# Editing a nanobody against a VapC family toxin

Our target is a type II toxin-antitoxin system VapC family toxin from Coriobacteriia, possibly one domain of it: MIYLDTSTCVGLLRGDISVSPATMHSIAPTELGIPVVVESELLIAATQSRDAERNTQIVRQFLLPFDKVPYDSSCCNLHCRIRLHLESVGAPTGTNIIVIAAMAMRHDATLLTCSPDLYRRIPGLKMVECGNDLEESLRLC

Our starting binder is a nanobody of 114 residues: QVQLVESGGGLVQAGGSLRLSCAASGSIENALYVGWYRQAPGKQRELVAAIFGAGGTKYADSVKGRFTLSRDNAKNTVYLQMNSLKPEDTAVYYCNVWKSGSYWGQGTQVTVSS

In silico complex, binder last:
Amino acid sequence: MIYLDTSTCVGLLRGDISVSPATMHSIAPTELGIPVVVESELLIAATQSRDAERNTQIVRQFLLPFDKVPYDSSCCNLHCRIRLHLESVGAPTGTNIIVIAAMAMRHDATLLTCSPDLYRRIPGLKMVECGNDLEESLRLC
Amino acid sequence: QVQLVESGGGLVQAGGSLRLSCAASGSIENALYVGWYRQAPGKQRELVAAIFGAGGTKYADSVKGRFTLSRDNAKNTVYLQMNSLKPEDTAVYYCNVWKSGSYWGQGTQVTVSS
């Protein structure tokens, strides 16, 4: 199971990240998930863009084939532990980053992100940094 | 740029079958996903079926067990076999490819009479 964060989805939407046949073979047995908070962030960015109506439609259609992962109470203990740990080490971290991490850890998913520094202080998070090529990023999984 | 042309739509009685084809002008082998969407009058476009990469498939719950998505990379073609058709399957069916952007066909009408 691989979860995509907002930075990875933006890279795919802009065409900054390519997909190769070898990468698609390695993904085929692995289900790709989109945390529902990532969907919210993408819709916010699209709504604030200069072509909001068109970009919102593009985001909705991009997301349709993916499993959208809900945030529910099963993640709450992890959310609490992550936040308290980050506070104890003086590492200010946004709520959505902690939610994404808690969801990934709760479901034993690997997070694919283009912004690994946002998650670097969260212990126990399985994480792979995306590159210019999605195949290269997933090879490090 | 990838151009997509759908075919195989038409009028069919309930319980019947149709096979939709989507021919691509270029390679679809390295697409993130390929699939079929549908849109009934006055409704939003919805996913029918998609293939992620070379093999992972997703079906809408309403079509599971009745529709089969496949593709032939050598022919750059995506197929949707539609069996046990129902009046609620009536829609325009669109082929979609995501490959450094989203590409759509013009659609093919499927009409299922009761």
């Amino acid at each position: 199971m691989i979860y995509l964060d907002t930075s990875t989805c933006v890279g795919l939407l802009r065409g900054d990240i390519s997909v190769s046949p070898a990468t698609m073979h390695s993904i085929a047995p692995t289900e790709l998930g989109i945390p529902v908070v990532v969907e919210s962030e993408l819709l916010i960015a699209a709504t604030q863009s200069r072509d909001a109506e068109r970009n919102t439609q593009i985001v909705r259609q991009f997301l349709l084939p993916f499993d959208k992962v809900p945030y529910d109470s099963s993640c709450c203990n992890l959310h609490c532990r992550i936040r308290l740990h980050l506070e104890s080490v003086g590492a200010p971290t946004g709520t959505n980053i902690i939610v994404i991490a808690a969801m990934a850890m709760r479901h034993d998913a690997t997070l694919l992100t283009c912004s690994p520094d946002l998650y670097r202080r969260i212990p126990g998070l399985k994480m792979v940094e995306c590159g210019n090529d999605l195949e290269e990023s997933l090879r490090l999984c | 740029q990838v151009q997509l042309v759908e075919s195989g739509g038409g009028l069919v009685q309930a319980g019947g079958s149709l096979r939709l084809s989507c021919a691509a002008s270029g390679s679809i082998e390295n697409a993130l996903y390929v699939g079929w969407y549908r849109q009934a009058p006055g409704k939003q476009r919805e996913l029918v079926a998609a293939i992620f990469g070379a093999g992972g498939t997703k079906y809408a719950d309403s079509v599971k067990g009745r529709f089969t998505l496949s593709r032939d990379n050598a022919k750059n073609t995506v197929y949707l076999q539609m069996n046990s058709l129902k009046p609620e399957d009536t829609a325009v069916y669109y082929c979609n490819v995501w490959k450094s952007g989203s590409y759509w066909g013009q659609g093919t009408q499927v009409t299922v009479s009761s």

The site is largely hydrophobic, taking in the target's helical Leu12, Leu13, Met24 and Phe62 and loop residues Pro65 and Phe66, alongside polar Gln61 and Asp67. Numbering is sequential along each chain, with no antibody scheme. None of these binders has been made or tested, so all structures and outcomes are predictions. Each mutant is built on the best design so far, which we call the template, and compared with it.

1. We begin with L32Y+A50V+G56D. Binder Leu32, in CDR1, rests on target Leu12 and Val19, while Ala50 and Gly56 in CDR2 graze target Pro65 and Ala28. Predicted affinity goes down, and we keep the template. No reliable pose emerges to tell us why.

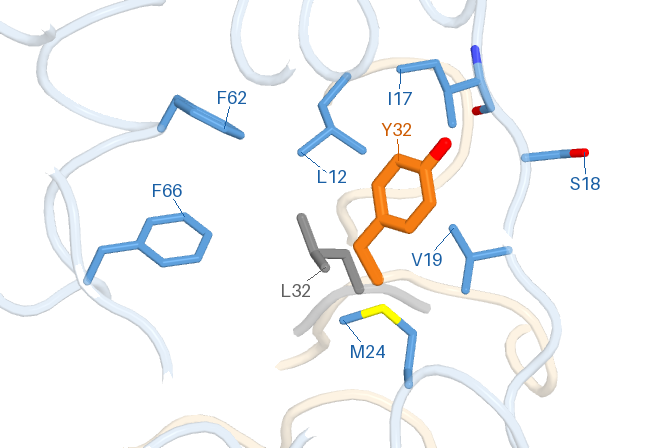
L32Y near target Leu12 and Val19, with the old side chain gray, the new one orange and target residues blue. Here and below, any dashes link polar atoms that lie close in one sampled model; some don't hold up in repeat predictions, and the text doesn't count them.

2. Take E29Q+Y33L. Binder Glu29 touches target Pro21; binder Tyr33 hydrogen-bonds to the backbone of target Gln61 and Phe62 and lies against Pro65 and Phe66. Set against the template, predicted binding is far inferior. The pose is uncertain, but leucine lacks tyrosine's ring and hydroxyl, which may matter.

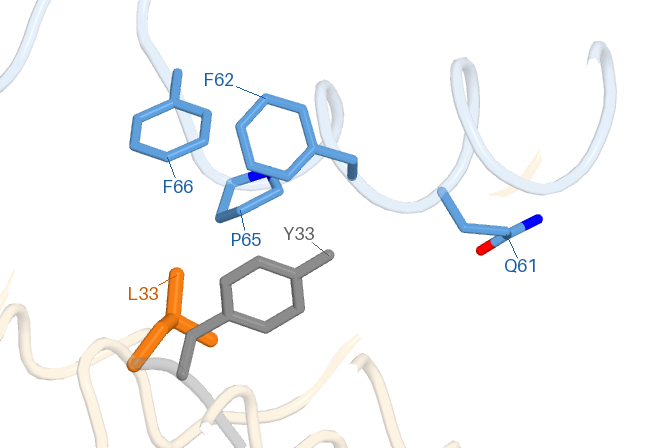
Y33L beside target Gln61, Phe62, Pro65 and Phe66.

3. In F52P+W98F, we change binder Phe52, which meets target Pro65 and Phe66, and CDR3's Trp98, which meets target Leu13 and Phe62. The modelled hold is far looser, with no dependable placement. Proline may distort CDR2, though we cannot separate the edits.

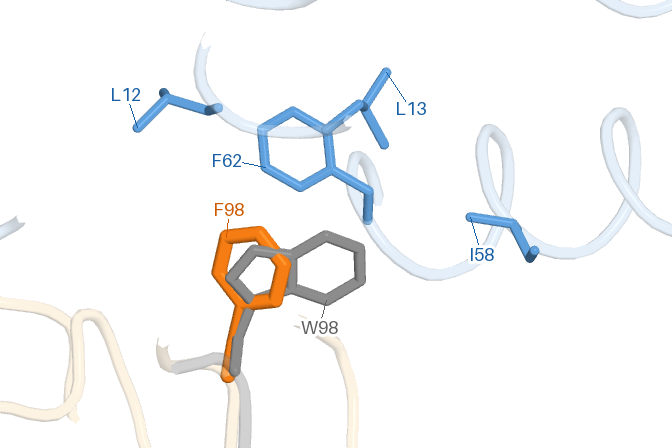
W98F laid onto the template's pose, near target Leu13 and Phe62.

4. Y33H+G53L+A54L replaces that same tyrosine, along with binder Gly53, which brushes target Met24, and Ala54, which contacts target His25. With these in place, the binder is expected to bind much worse. Without a settled pose, lost tyrosine contacts or crowding are only guesses.

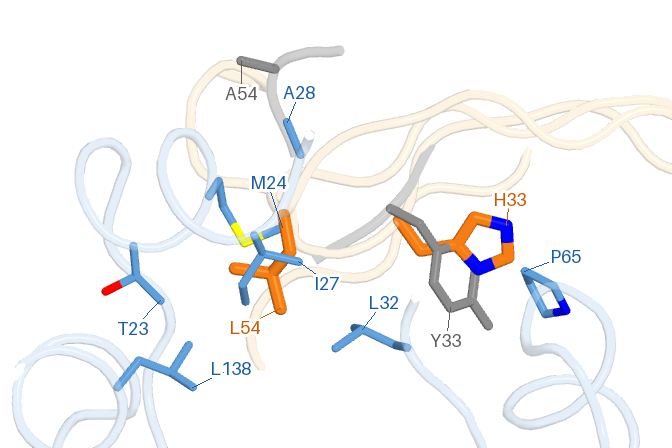
A54L+Y33H laid onto the template's pose, near target Met24, Ala28 and Pro65.

5. Y33F+A54V+K58F revisits binder Tyr33 and Ala54 and changes Lys58, which hydrogen-bonds to the target backbone at Pro65 and Phe66 and pairs with Asp67. From what the model says, this likely diminishes binding. The geometry is unresolved; losing both a hydroxyl and a salt bridge could account for the decline.

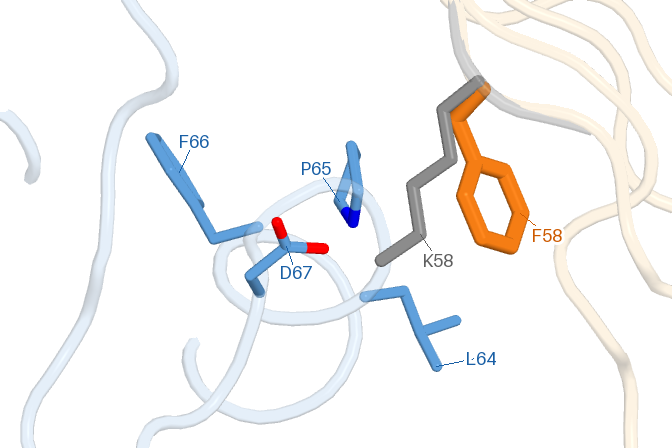
K58F laid onto the template's pose, near target Pro65 and Asp67.

6. Now consider V34S+W98F. Binder Val34 has no steady contact, and Trp98 lies on target Leu13 and Phe62. Predicted affinity rises sharply, and this becomes the template. Binder Phe98 keeps both partners and adds target Leu12, while CDR1 loses some contacts around target Val19 to Pro21. The smaller ring may fit better, although Ser34 could contribute indirectly. W98F also appears in mutant 3, so its companion edit evidently matters.

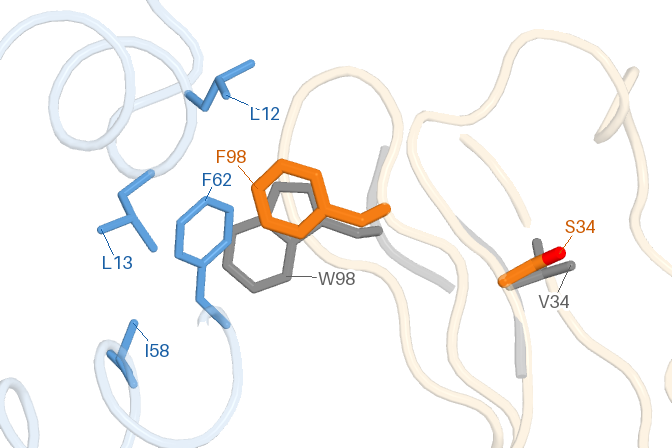
W98F+V34S with target Leu12, Leu13, Ile58 and Phe62.

7. T57I+S100L changes binder Thr57 and Ser100, which only skim target Pro29 and Ser18, respectively. Next to the template, computed binding is far inferior. No trustworthy pose results, and such faint original contacts do not explain the drop.

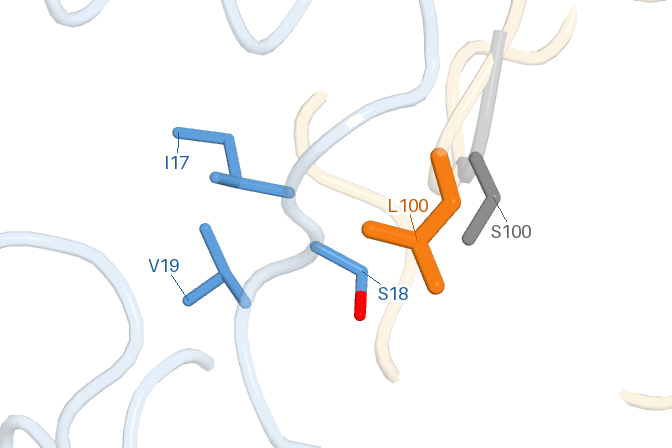
S100L laid onto the template's pose, near target Ile17, Ser18 and Val19.

8. We turn to L32V+G53L+G101E. Binder Leu32 now sits on target Met24 and Phe66, while binder Gly53 and Gly101 graze target Met24 and Leu12. The predicted hold is firmer, so we carry all three forward. In a shifted pose, Val32 meets target Leu12, Phe62 and Phe66, and Leu53 covers target Met24. Glu101 forms a salt bridge with target Arg54 and touches Ile58. Hydrophobic packing and charge pairing may both help.

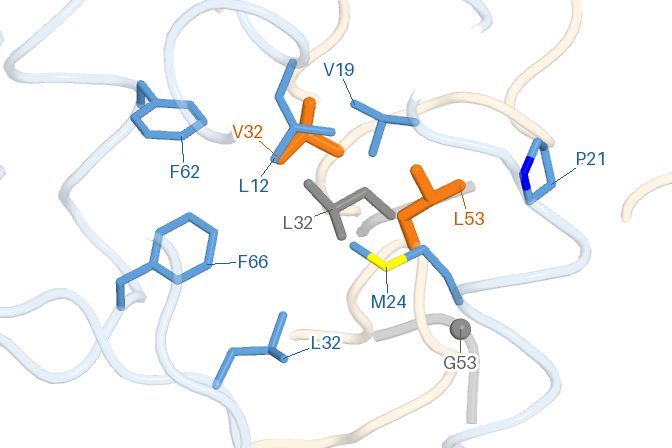
L32V+G53L among target Leu12, Met24, Phe62 and Phe66.

9. G56V alters a CDR2 glycine that scarcely reaches target Pro29 and Thr30. With it in place, the binder is expected to bind better, and we have a new template. Val56 nestles against target Pro29, Glu31 and Leu32. This lone edit earns the credit, probably because the newly buried surface outweighs lost contacts with target Ile27 and Ile58.

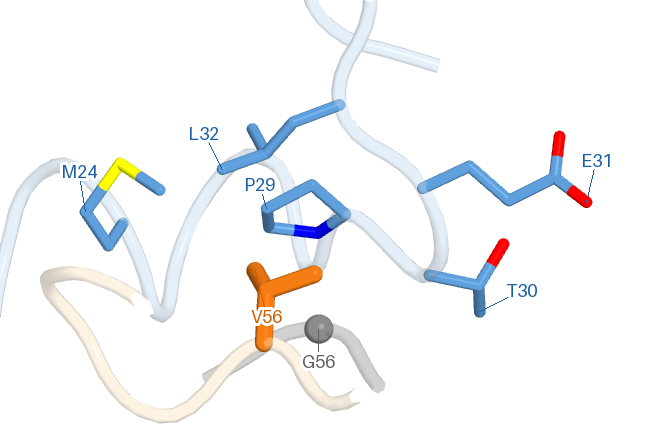
G56V beside target Pro29, Thr30, Glu31 and Leu32.

10. Here is Y33R+A54V+S100G. Binder Tyr33 now bonds to the backbone of target Gln61 and lies against Phe62, Pro65 and Phe66. Binder Ala54 touches target Met24, and Ser100 skims target Leu13 and Ile58. The model suggests greatly diminished binding and offers no clear pose. Arginine's charge may be unwelcome on that hydrophobic patch.

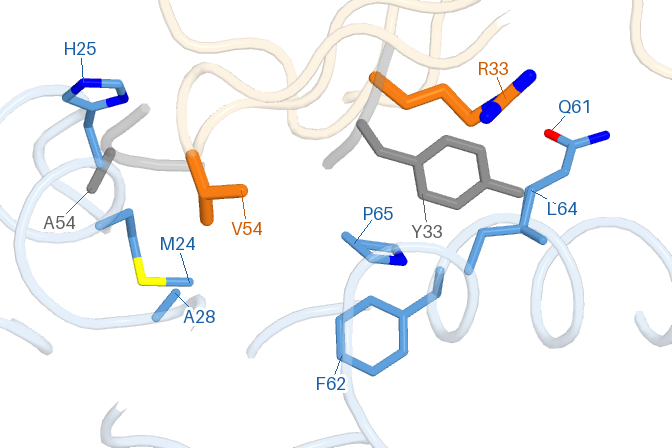
Y33R+A54V with target Met24, Gln61, Phe62 and Pro65.

11. In G55V+S100K+S102A, binder Gly55 starts without a steady partner, Ser100 with those same faint contacts, and Ser102 with a hydrogen bond to target Gln61. Predicted affinity goes up, and the edits join the template. Val55 reaches target Met24 and Pro29, Lys100 lies along target Arg14 and Gly15, and Ala102 still touches target Gln61. Binder Leu53 also gains target Leu32. The broader packing plausibly repays the lost hydrogen bond.

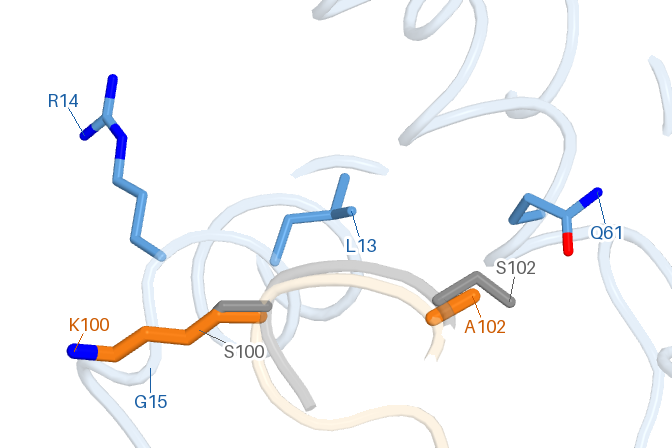
S100K+S102A with target Leu13, Arg14, Gly15 and Gln61.

12. Y33L+L53F replaces binder Tyr33, bonded to target Gln61, and Leu53, seated on target Leu12 and Leu32. Compared with the template, predicted binding is far inferior. Leu33 keeps the hydrophobic partners but loses the hydrogen bond, while Phe53 meets target Leu12, Val19 and Met24. Binder Phe52 also leaves target Pro65, so the missing bond and rearranged CDR2 packing are both suspects.

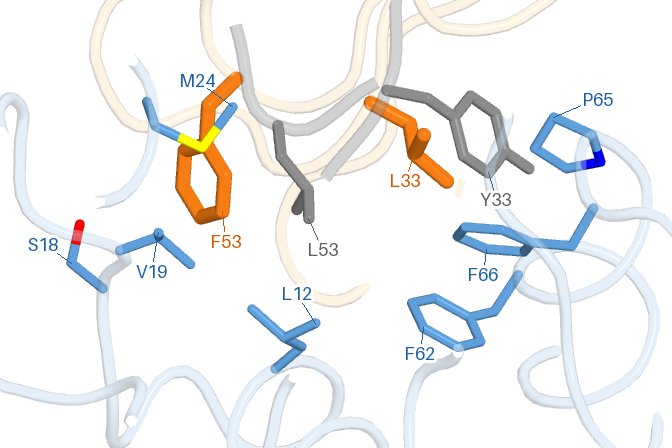
L53F+Y33L among target Leu12, Val19, Met24 and Phe62.

13. Consider F52V+K58R+K100W. Binder Phe52 contacts target Leu32, Pro65 and Phe66; Lys58 bonds to target Pro65 and Asp67; Lys100 lies on target Arg14 and Gly15. The computed hold is much looser. Val52 and Arg58 retain those partners, but Trp100 makes only glancing contact, and binder Tyr33 loses target Phe66. Valine may fill less space than the ring, even with the same neighbors.

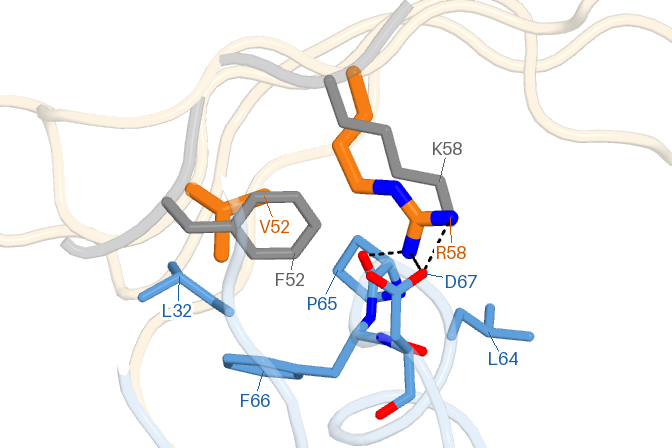
F52V+K58R beside target Leu32, Pro65, Phe66 and Asp67.

14. N30Y+Y33G+V55M changes binder Asn30, now without steady contact, Tyr33 on the patch around target Phe62, and Val55 on target Met24 and Pro29. The binder is expected to bind far worse. No convincing pose appears; removing the whole tyrosine side chain is a likely contributor.

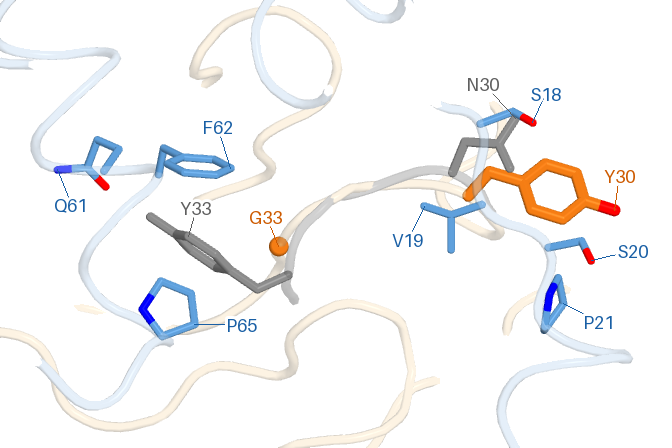
N30Y+Y33G with target Ser20, Pro21, Gln61 and Phe62.

15. F52Y+L53Y+V55S puts three hydroxyls into CDR2, where the old side chains together cover target Leu12, Met24, Pro29, Leu32, Pro65 and Phe66. According to the model, binding likely weakens. Tyr52 adds a hydrogen bond to the backbone of target Pro65, but Tyr53 moves to target Ser18 and Val19, and Ser55 hardly reaches target Met24. The new bond apparently cannot repay the lost packing.

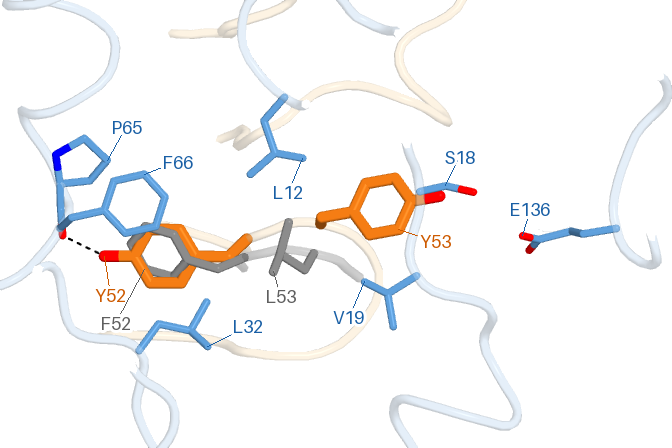
L53Y+F52Y among target Ser18, Val19, Leu32 and Pro65.

16. F98E replaces the binder ring lying among target Leu13, Ile58, Gln61 and Phe62. Predicted affinity falls steeply, with no reliable pose. This single edit is responsible, probably because it removes aromatic packing and brings a charge into mostly nonpolar surroundings.

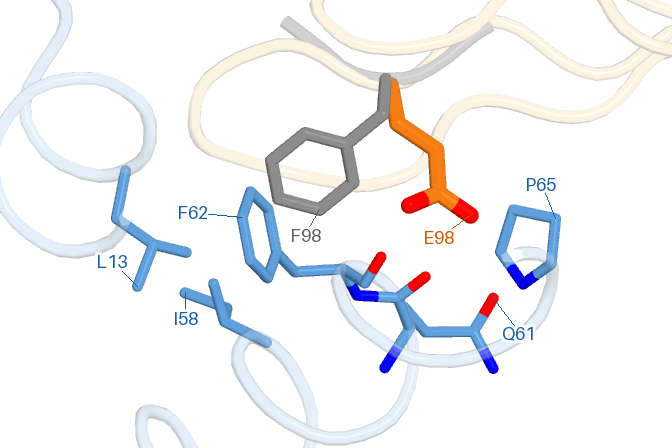
F98E laid onto the template's pose, near target Leu13, Ile58 and Phe62.

17. F52V+F98V+K100Y changes that same ring, along with binder Phe52, on target Leu32, Pro65 and Phe66, and Lys100, on target Arg14 and Gly15. Against the template, modelled binding is far inferior. The placement is uncertain, but shrinking two aromatic residues may leave the interface underfilled.

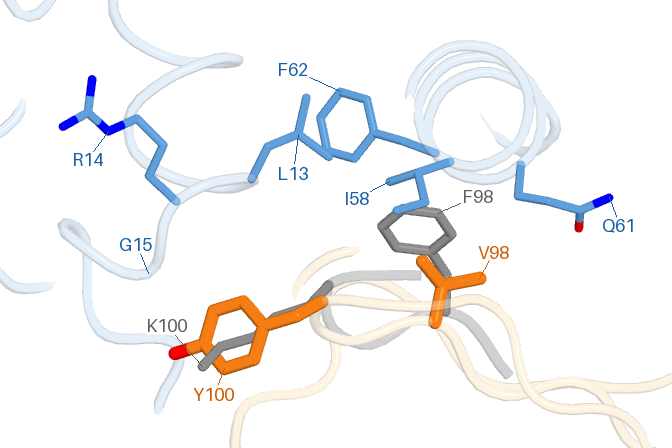
K100Y+F98V with target Leu13, Arg14, Gly15 and Phe62.

18. In L53V+V56H+A102V, binder Leu53 starts on target Leu12 and Leu32, Val56 on target Pro29, Glu31 and Leu32, and Ala102 on target Gln61. The predicted hold is far looser. The pose shifts: Val53 meets only target Val19, His56 gives up target Pro29 and bonds to Thr30's backbone, and Val102 stays on target Gln61. Disrupted hydrophobic packing again seems to outweigh a new hydrogen bond.

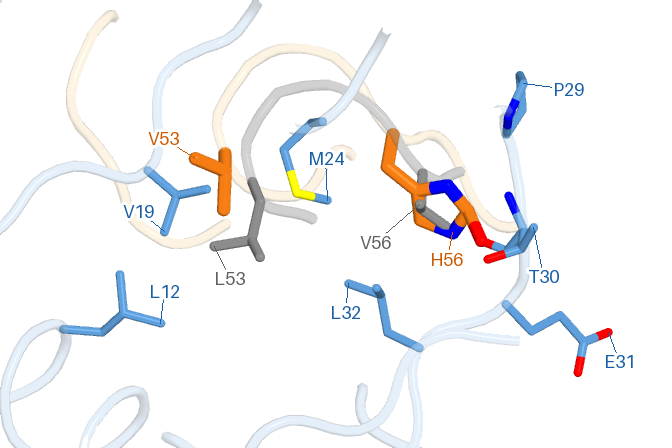
V56H+L53V among target Val19, Pro29, Thr30 and Leu32.

Our best design is therefore mutant 11, carrying L32V+V34S+G53L+G55V+G56V+W98F+S100K+G101E+S102A. It is predicted to bind far better than the start, with a confidently modelled interface. Here is its sequence: QVQLVESGGGLVQAGGSLRLSCAASGSIENAVYSGWYRQAPGKQRELVAAIFLAVVTKYADSVKGRFTLSRDNAKNTVYLQMNSLKPEDTAVYYCNVFKKEAYWGQGTQVTVSS

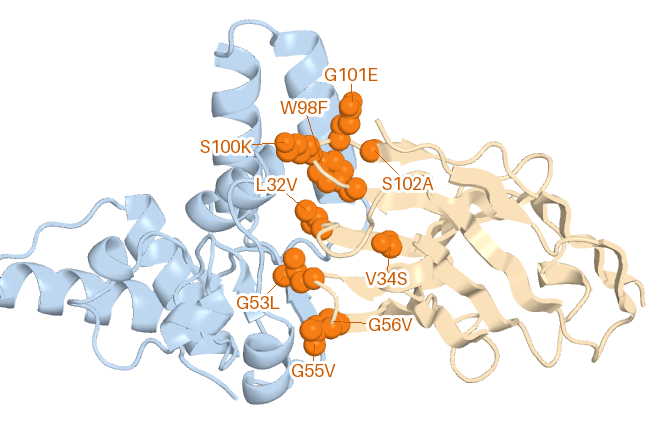
The whole final complex, with the target pale blue, the binder pale orange and side chains that differ from the start as orange spheres.

So what does this target want? The predictions favor an aromatic core of binder Tyr33, Phe52 and Phe98 over target Leu13, Phe62, Pro65 and Phe66, with the tyrosine bonded to the backbone of target Gln61. Around it they favor aliphatic side chains: valine at binder positions 32, 55 and 56, and leucine at 53. Of these gains, only Val56 is established on its own.

At the rim, the favored binder pairs Lys58 with target Asp67 and Glu101 with target Arg54, lays Lys100 along target Arg14 and Gly15, and sets a small Ala102 against target Gln61. Framework Tyr37, Leu47 and Trp104 complete the contact around target Gln61, Leu64 and Pro65.

The predictions argue against an acidic residue at binder position 98. More tentatively, since those edits come in groups, they discourage replacing Tyr33, shrinking Phe52, putting an aromatic ring at position 53, or trading CDR2's hydrophobic packing for an extra hydrogen bond.